# Minibinder variants against a bacterial DUF503 domain-containing protein

Target sequence: MQISICKINARIYASHSLKEKRRVISSIKDKVSSKYKVSIAEVGFLDSPQLTEIGISIVSNRSKHSESVIDKVLEYIEGNFPSIEVIEIDRETIGGF

Starting binder: NEERREILEKLIEAFEKIQKKIEELEREFERLVEEGGGDEEERIEYVEREIERYRRFAELLEEIIEQQLANQ

Computed backbone of the complex, before any changes:
């Protein structure tokens, strides 16, 4: 069993309220989870009107597969949500379980 | 949503296995410190870094799990 994680620190440029940010985050979570078999959640800046920290994880029996899915999810988010400004991405895979 | 529940269950199982791995590393740390050999210093530092790495990983998994459960 192997687990890949990705943490995205980002700003949602056009958002001026917590309600507007949460609408964007919900859209990201819904669209990502409908296309990819990953767990996704907002894990930081929950009460900020513009800042977000999004956590993504996938459990797989192959590290190349789980890392490839993370790559595709990142490309999808950046390509389909132009109002998101990615500040930092931290990702890691662990295995041997 | 059965698929989402299955994905979450796999994530919870992974979190539990990571916690067991941390416990193994903590026991290894204790063993290395008790034996106290001068040649063990590099191994001790490696094990300390691995414990911190796995703990940070587990913290992120726990937060994802908590947010998924809160949105039930």
């Amino acid at each position: 069993m192997q687990i890949s994680i990705c943490k995205i620190n980002a700003r949602i440029y056009a958002s001026h309220s917590l309600k507007e940010k949460r609408r964007v985050i919900s859209s990201i979570k819904d669209k990502v989870s409908s296309k990819y078999k990953v767990s996704i959640a907002e894990v930081g800046f929950l009460d900020s009107p513009q800042l977000t920290e999004i956590g993504i994880s996938i459990v797989s029996n192959r590290s190349k597969h789980s890392e490839s899915v993370i790559d595709k999810v990142l490309e999808y988010i950046e390509g389909n949500f132009p109002s998101i400004e990615v500040i930092e991405i931290d990702r890691e895979t662990i295995g041997g379980f | 949503n059965e698929e989402r529940r299955e994905i979450l269950e796999k994530l919870i199982e992974a979190f539990e296995k990571i916690q067991k791995k941390i416990e193994e590393l903590e026991r290894e740390f204790e063993r290395l410190v008790e034996e106290g050999g001068g040649d063990e210093e590099e191994r001790i530092e490696y094990v300390e870094r691995e414990i911190e790495r796995y703990r940070r990983f587990a913290e992120l998994l726990e937060e994802i799990i908590e947010q998924q459960l809160a949105n039930q």

Nothing here was measured: the structures and the effects on binding all came from computational prediction.

## 1. F57V

The F57V variant's predicted affinity rose above that of the starting binder. On the binder's second helix, F57 had rested against target strand residues I3, I5, E92 and I94, and valine kept all but I3. Binder R53 and Y54 gained hydrogen bonds to the target backbone at T93 and G95, while binder A14 shifted from target I3 to V59. The smaller side chain may have let the helix settle closer to the strand. This variant became the template, the best design so far and the basis for further mutations.

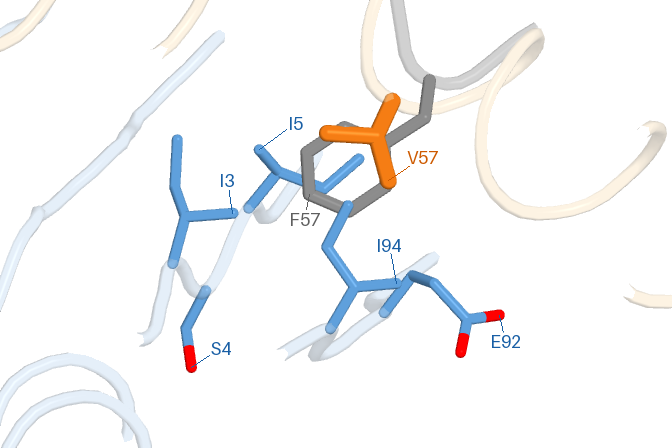
F57V beside target I3, I5, E92 and I94, with the old side chain in gray, the new one in orange and target residues in blue. These views use one predicted model apiece and draw its polar contacts as dashes; the text counts only contacts that most of the models share.

## 2. R56P and N71Y

With R56P and N71Y, the modelled complex was likely looser than the template's. Proline gave up binder R56's salt bridge to target E92 and probably strained the second helix. Near the binder's C terminus, tyrosine only grazed target K29, as asparagine had. The proline was the likelier cause, though neither mutation was tested alone.

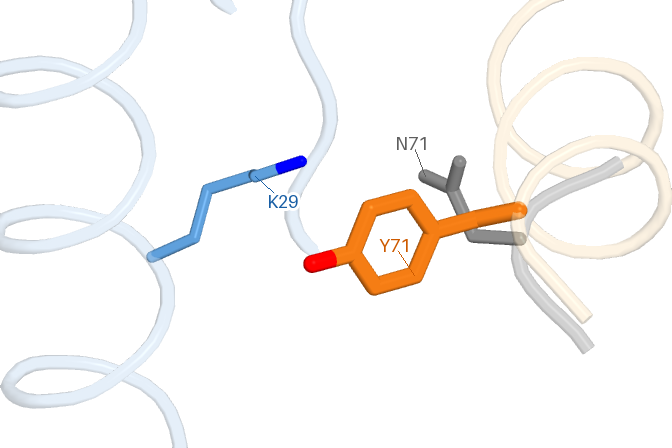
N71Y shown with target K29.

## 3. E3D and L11Q

Predicted affinity after E3D and L11Q stood about level with the template's. On the binder's first helix, the shorter aspartate lost the salt bridge to target K37. Glutamine, replacing a leucine that had hardly reached the target, lay against target S39 and hydrogen-bonded to S57. The loss and gain may have cancelled, or both may have mattered little. Neither mutation was kept.

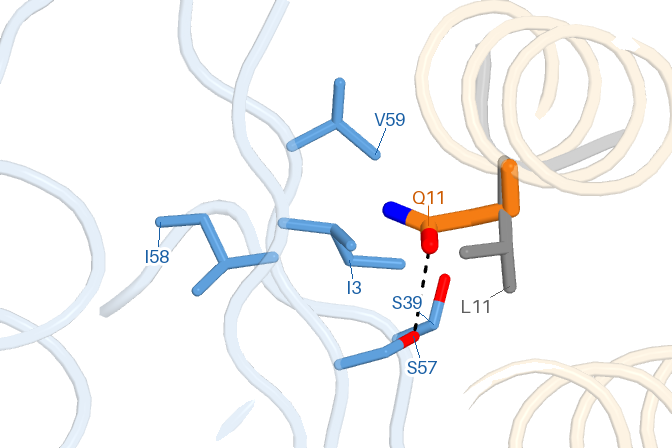
L11Q among target I3, S39, S57 and V59.

## 4. I7K and I64L

The I7K/I64L variant's computed affinity fell below the template's. Binder I7 had leaned on target K37, whereas lysine made only glancing contacts and brought a positive charge to that lysine-bearing loop. Leucine at binder position 64 kept target G55 but traded S39 and I56 for I40 and A41. Binder E3 and R4 also lost their polar links to target K37 and S33, suggesting that the start of the first helix had loosened.

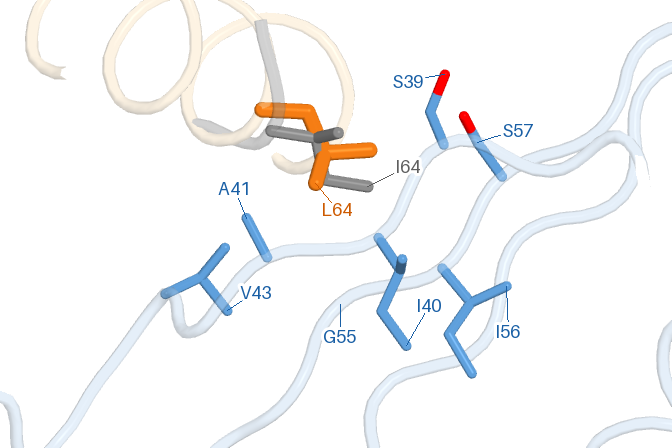
I64L with target S39, I40, A41, G55 and I56.

## 5. L60F

The binder bearing L60F was predicted to form a looser complex than the template. Leucine, on the second helix, had sat among target I5, K7 and V43. The ring kept I5 and K7 and reached C6 and G55 but left V43, and binder I64 came away from target S39. Phenylalanine was probably too bulky to lie here without disturbing its neighbors.

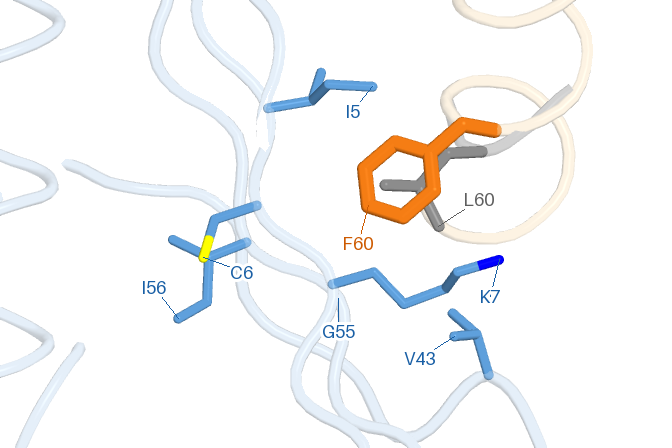
L60F beside target I5, C6, K7, V43 and G55.

## 6. Q67W

Expected affinity after Q67W was lower than the template's. Tryptophan, late in the second helix, preserved the contact with target A41 and added K29. However, binder R4 lost its hydrogen bond to target S33 and ended up near the like charge of K29. That rearrangement may have cost more than the ring supplied.

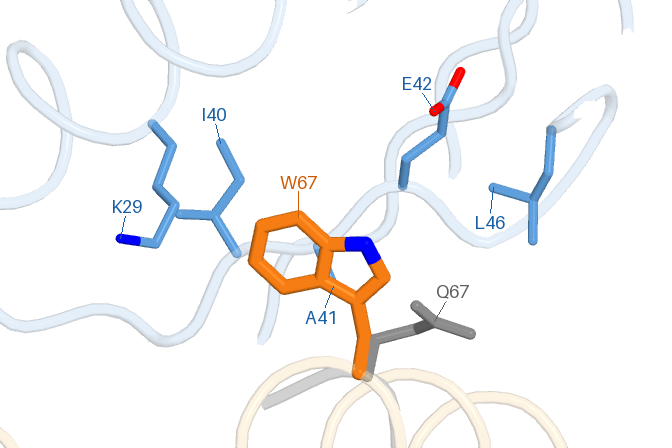
Q67W next to target K29 and A41.

## 7. E3D and Q67E

The E3D/Q67E variant's predicted affinity stayed near the template's. Glutamate at binder position 67 remained on target A41 and formed a salt bridge with K29. Meanwhile binder D3 only brushed target K37, and binder Y54 lost its hydrogen bond to target G95. One salt bridge had replaced another with no clear benefit, and the template was unchanged.

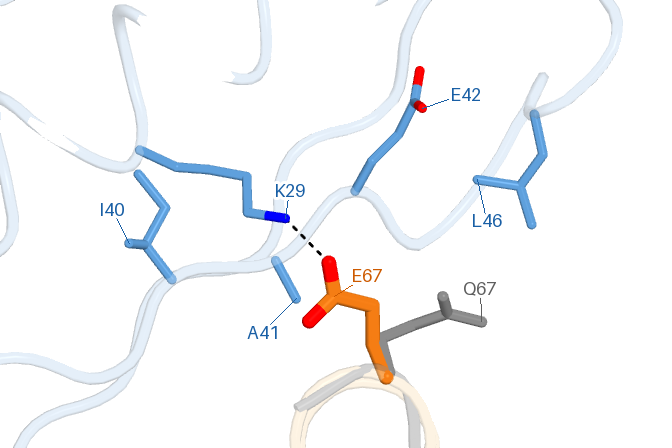
Q67E with target K29 and A41.

## 8. K17I and R53V

With K17I and R53V, the predicted complex was far looser than the template's. Isoleucine on the first helix met target M1 and F97, just as lysine had. On the second helix, valine could replace none of R53's work: packing and a salt bridge with target E92, and a hydrogen bond to the T93 backbone. Binder R4 also let go of target S33. The contacts pointed to R53V as the main cost, although the pair was never separated.

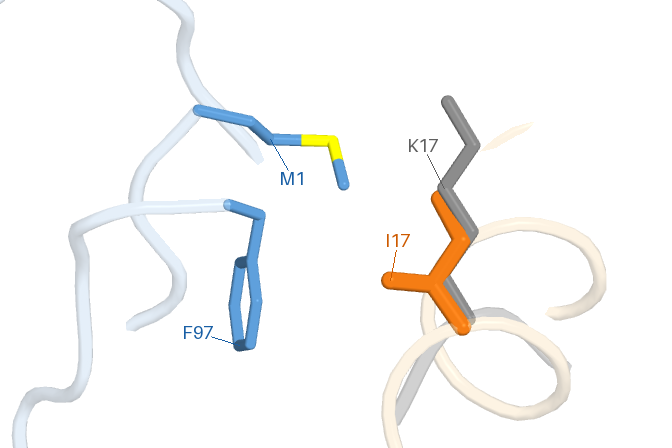
K17I beside target M1 and F97.

## 9. Q67F

Modelled affinity after Q67F stood below the template's. Phenylalanine extended the contact from target A41 to V43 and L46, while binder Y54 lost its hydrogen bond to target G95. That bond had also vanished in variant 7 without a net penalty, so the contacts did not fully explain the decline. Together with Q67W, the result suggested that aromatic bulk suited this position poorly.

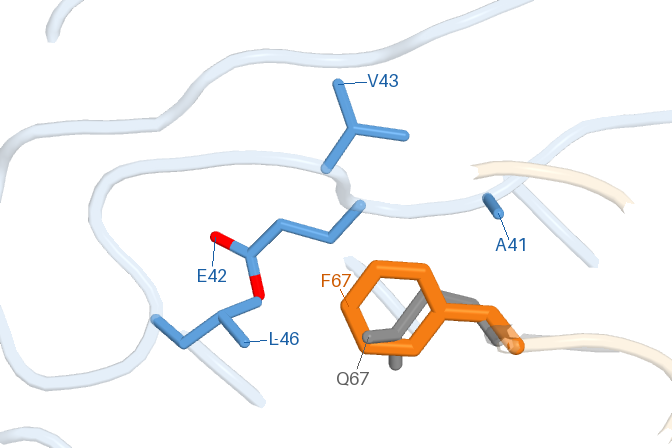
Q67F among target A41, V43 and L46.

## 10. A14L and E63M

The A14L/E63M variant's predicted affinity dropped below the template's. Methionine touched target V43, as glutamate had. Leucine kept alanine's contact with target V59 and added F97, but binder K17 lost target M1 and F97, and binder I7 lost target K37. The larger residue at position 14 may have levered the first helix away, though the methionine could also have contributed.

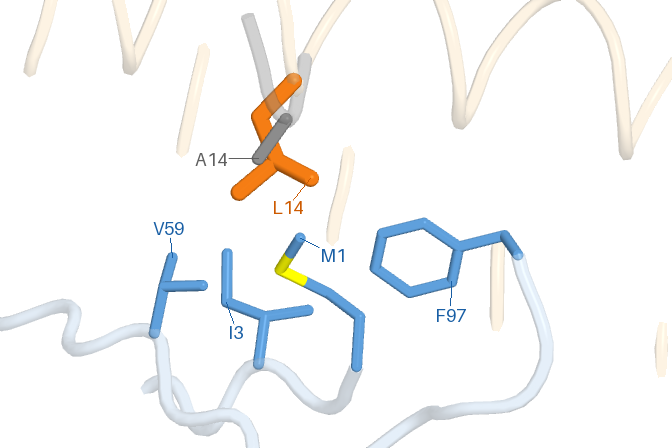
A14L with target M1, I3, V59 and F97.

## 11. R4Y and L60R

The complex with R4Y and L60R was expected to be much looser than the template's. Tyrosine found no stable partner in place of binder R4's hydrogen bond to target S33. Arginine at position 60 stayed against target I5 and K7 but left V43 and set its positive charge close to K7. Binder V57 and I7 also lost target I5 and K37, respectively. Charge repulsion and the missing hydrogen bond could both have played a part.

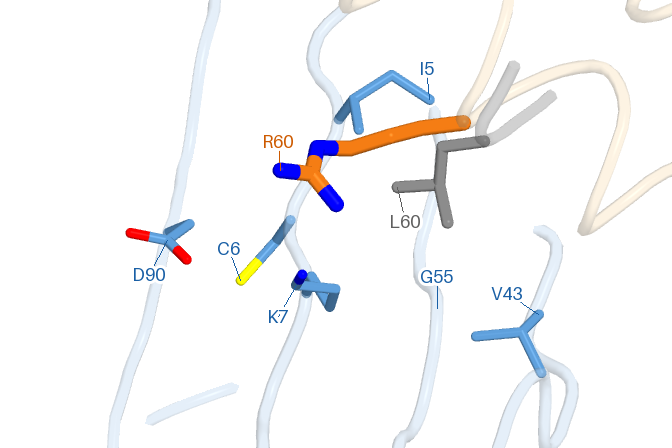
L60R beside target I5, K7 and V43.

## 12. E63L and I64H

Computed affinity after E63L and I64H was below the template's. Leucine simply maintained the contact with target V43. Histidine stayed against target S39 and I56 and hydrogen-bonded to S57 and the G55 backbone, but binder R4 and Y54 lost their hydrogen bonds and binder L60 left target K7. The new bonds may not have repaid the cost of burying a polar ring where isoleucine had fitted.

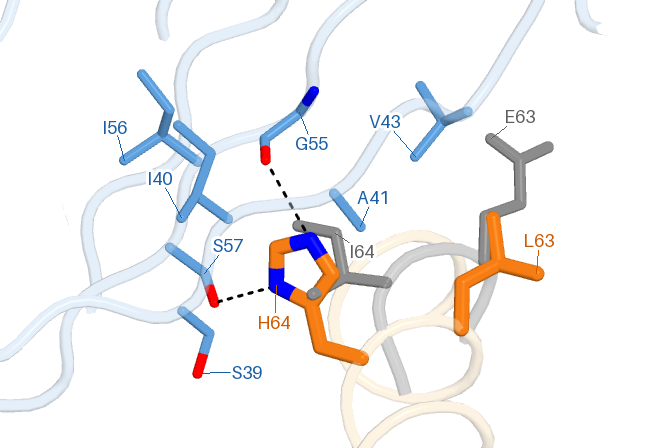
I64H and E63L with target S39, V43, G55, I56 and S57.

## 13. Q68I

The Q68I variant's predicted affinity was about the same as the template's. Near the end of the second helix, a hydrogen bond to the backbone of target I40 gave way to packing against S39. Either kind of contact seemed to serve, and the mutation was not carried forward.

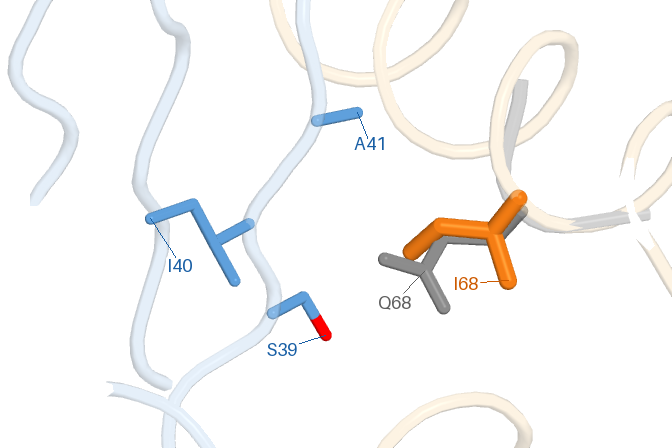
Q68I next to target S39, I40 and A41.

## 14. I7T and I64L

With I7T and I64L, the modelled complex was likely looser than the template's. Threonine lost isoleucine's contact with target K37 and only skimmed S39. Leucine again moved off target S39 and I56, this time lying against I40, A41, G55 and S57. Binder E3, R4 and Y54 all lost polar links. As in variant 4, both isoleucines changed together, so their effects could not be told apart.

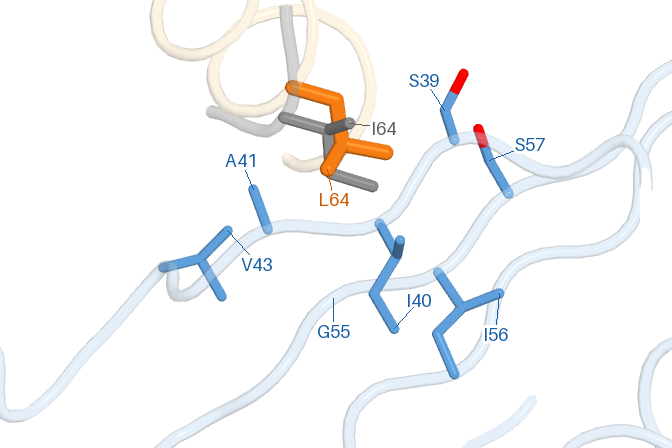
I64L among target S39, I40, A41, G55, I56 and S57.

## 15. L11T and Q68M

Predicted affinity after L11T and Q68M stood above the template's. Threonine turned a marginal contact on the first helix into a hydrogen bond with target S39. Methionine lay against the same serine, giving up glutamine's bond to the target I40 backbone. Binder I7 also reached target S39 and binder L60 reached target G55, though binder A14 left target V59. The neutral result for Q68I hinted that threonine mattered more, but methionine was not tested alone. This variant became the new template.

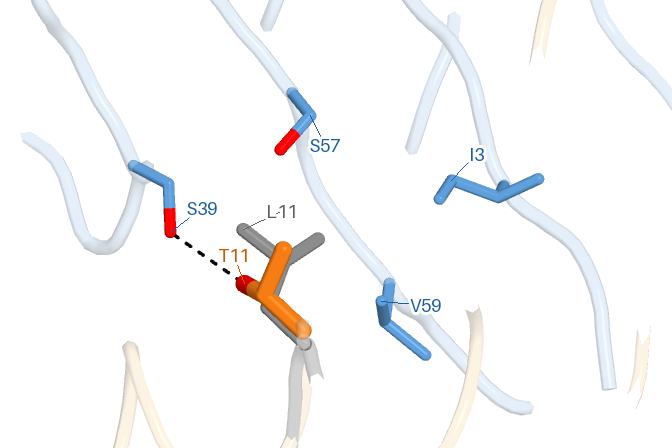
L11T with target I3, S39, S57 and V59.

## 16. K21M

The K21M variant's expected affinity remained level with the new template's. Methionine on the first helix rested on target F97 much as lysine had, suggesting that a long aliphatic stem was enough. Binder I18, Y54 and L60 lost contact with target I94, G95 and G55, respectively, at no evident cost. The template kept its lysine.

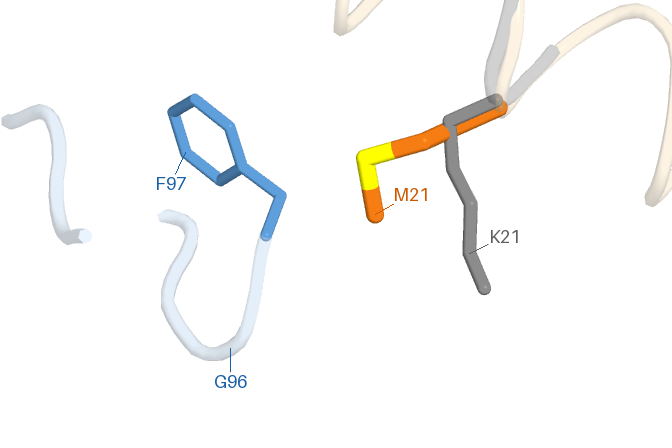
K21M beside target G96 and F97.

## 17. E63K

The binder bearing E63K was predicted to form a complex about as tight as the template's. Lysine lay against target V43 as glutamate had, and binder Y54's hydrogen bond to target G95 again disappeared. Charge at this position apparently mattered little, and the mutation was not kept.

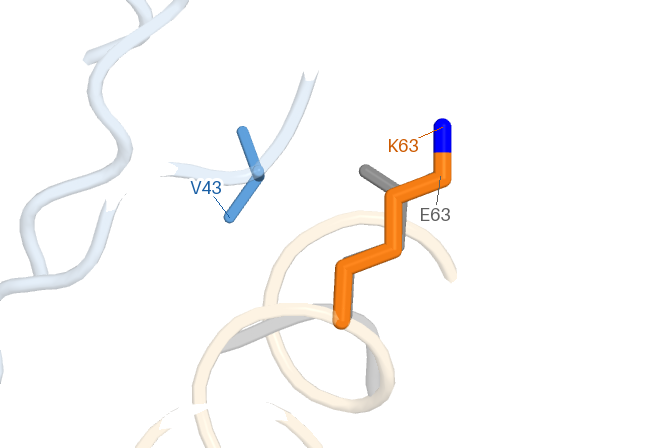
E63K next to target V43.

## 18. T11A and L61F

Computed affinity after T11A and L61F stood far below the template's. Alanine removed the hydrogen bond to target S39. Phenylalanine, on the second helix, kept leucine's contacts with target I3 and I5 and spread to S57 and V59, while binder I7 lost target V38. The missing hydroxyl, crowding by the ring, or both could have been responsible.

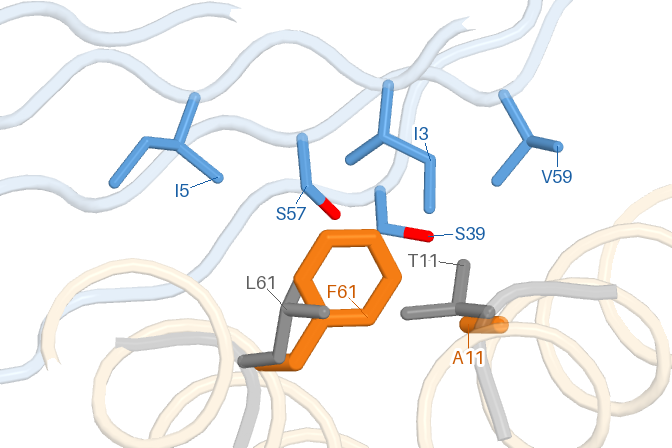
L61F and T11A with target I3, I5, S39, S57 and V59.

## The final design and what the target wants

Variant 15, carrying F57V, L11T and Q68M, was the best overall. It was predicted to bind far better than the starting binder, with a confidently modelled interface.

Final binder: NEERREILEKTIEAFEKIQKKIEELEREFERLVEEGGGDEEERIEYVEREIERYRRVAELLEEIIEQMLANQ

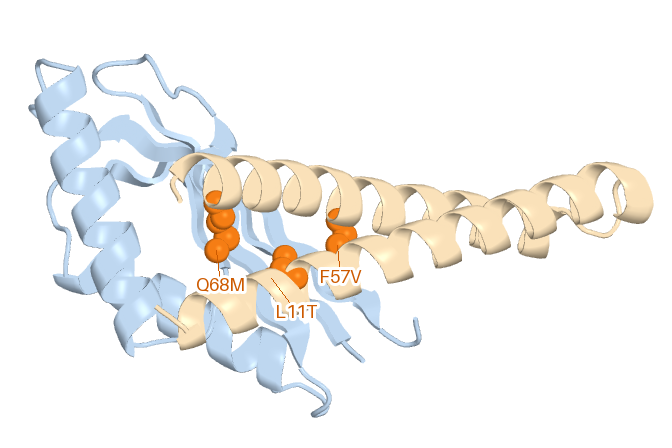
The whole final complex, with the target in pale blue, the binder in pale orange and the side chains that differ from the start as orange spheres.

The predictions favored modest aliphatic side chains where the binder's second helix crossed the target's strands: V57 on target I5 and I94, L60 on I5 and V43, L61 on I3 and I5, and I64 on S39, G55 and I56. F57V was the only gain traced to a single mutation. Aromatic residues at binder positions 60 and 67 lowered predicted affinity on their own, and variants with larger residues at 14 or 61, or a replacement for I64, fell behind as pairs.

Around this core, the predictions favored keeping binder R53 and R56 against target E92, R4 by target D30 and S33, and I7 along target K37 to S39. They also favored the small polar T11 combined with M68, both meeting target S39. Most of this evidence came from paired mutations, as did the warnings against proline within the second helix and a positive charge facing target K7. Binder positions 21, 63 and 68 tolerated the single substitutions tried. Added contacts often came with weaker predicted binding, so the side chains to prefer are those that fit without displacing the rest of the interface.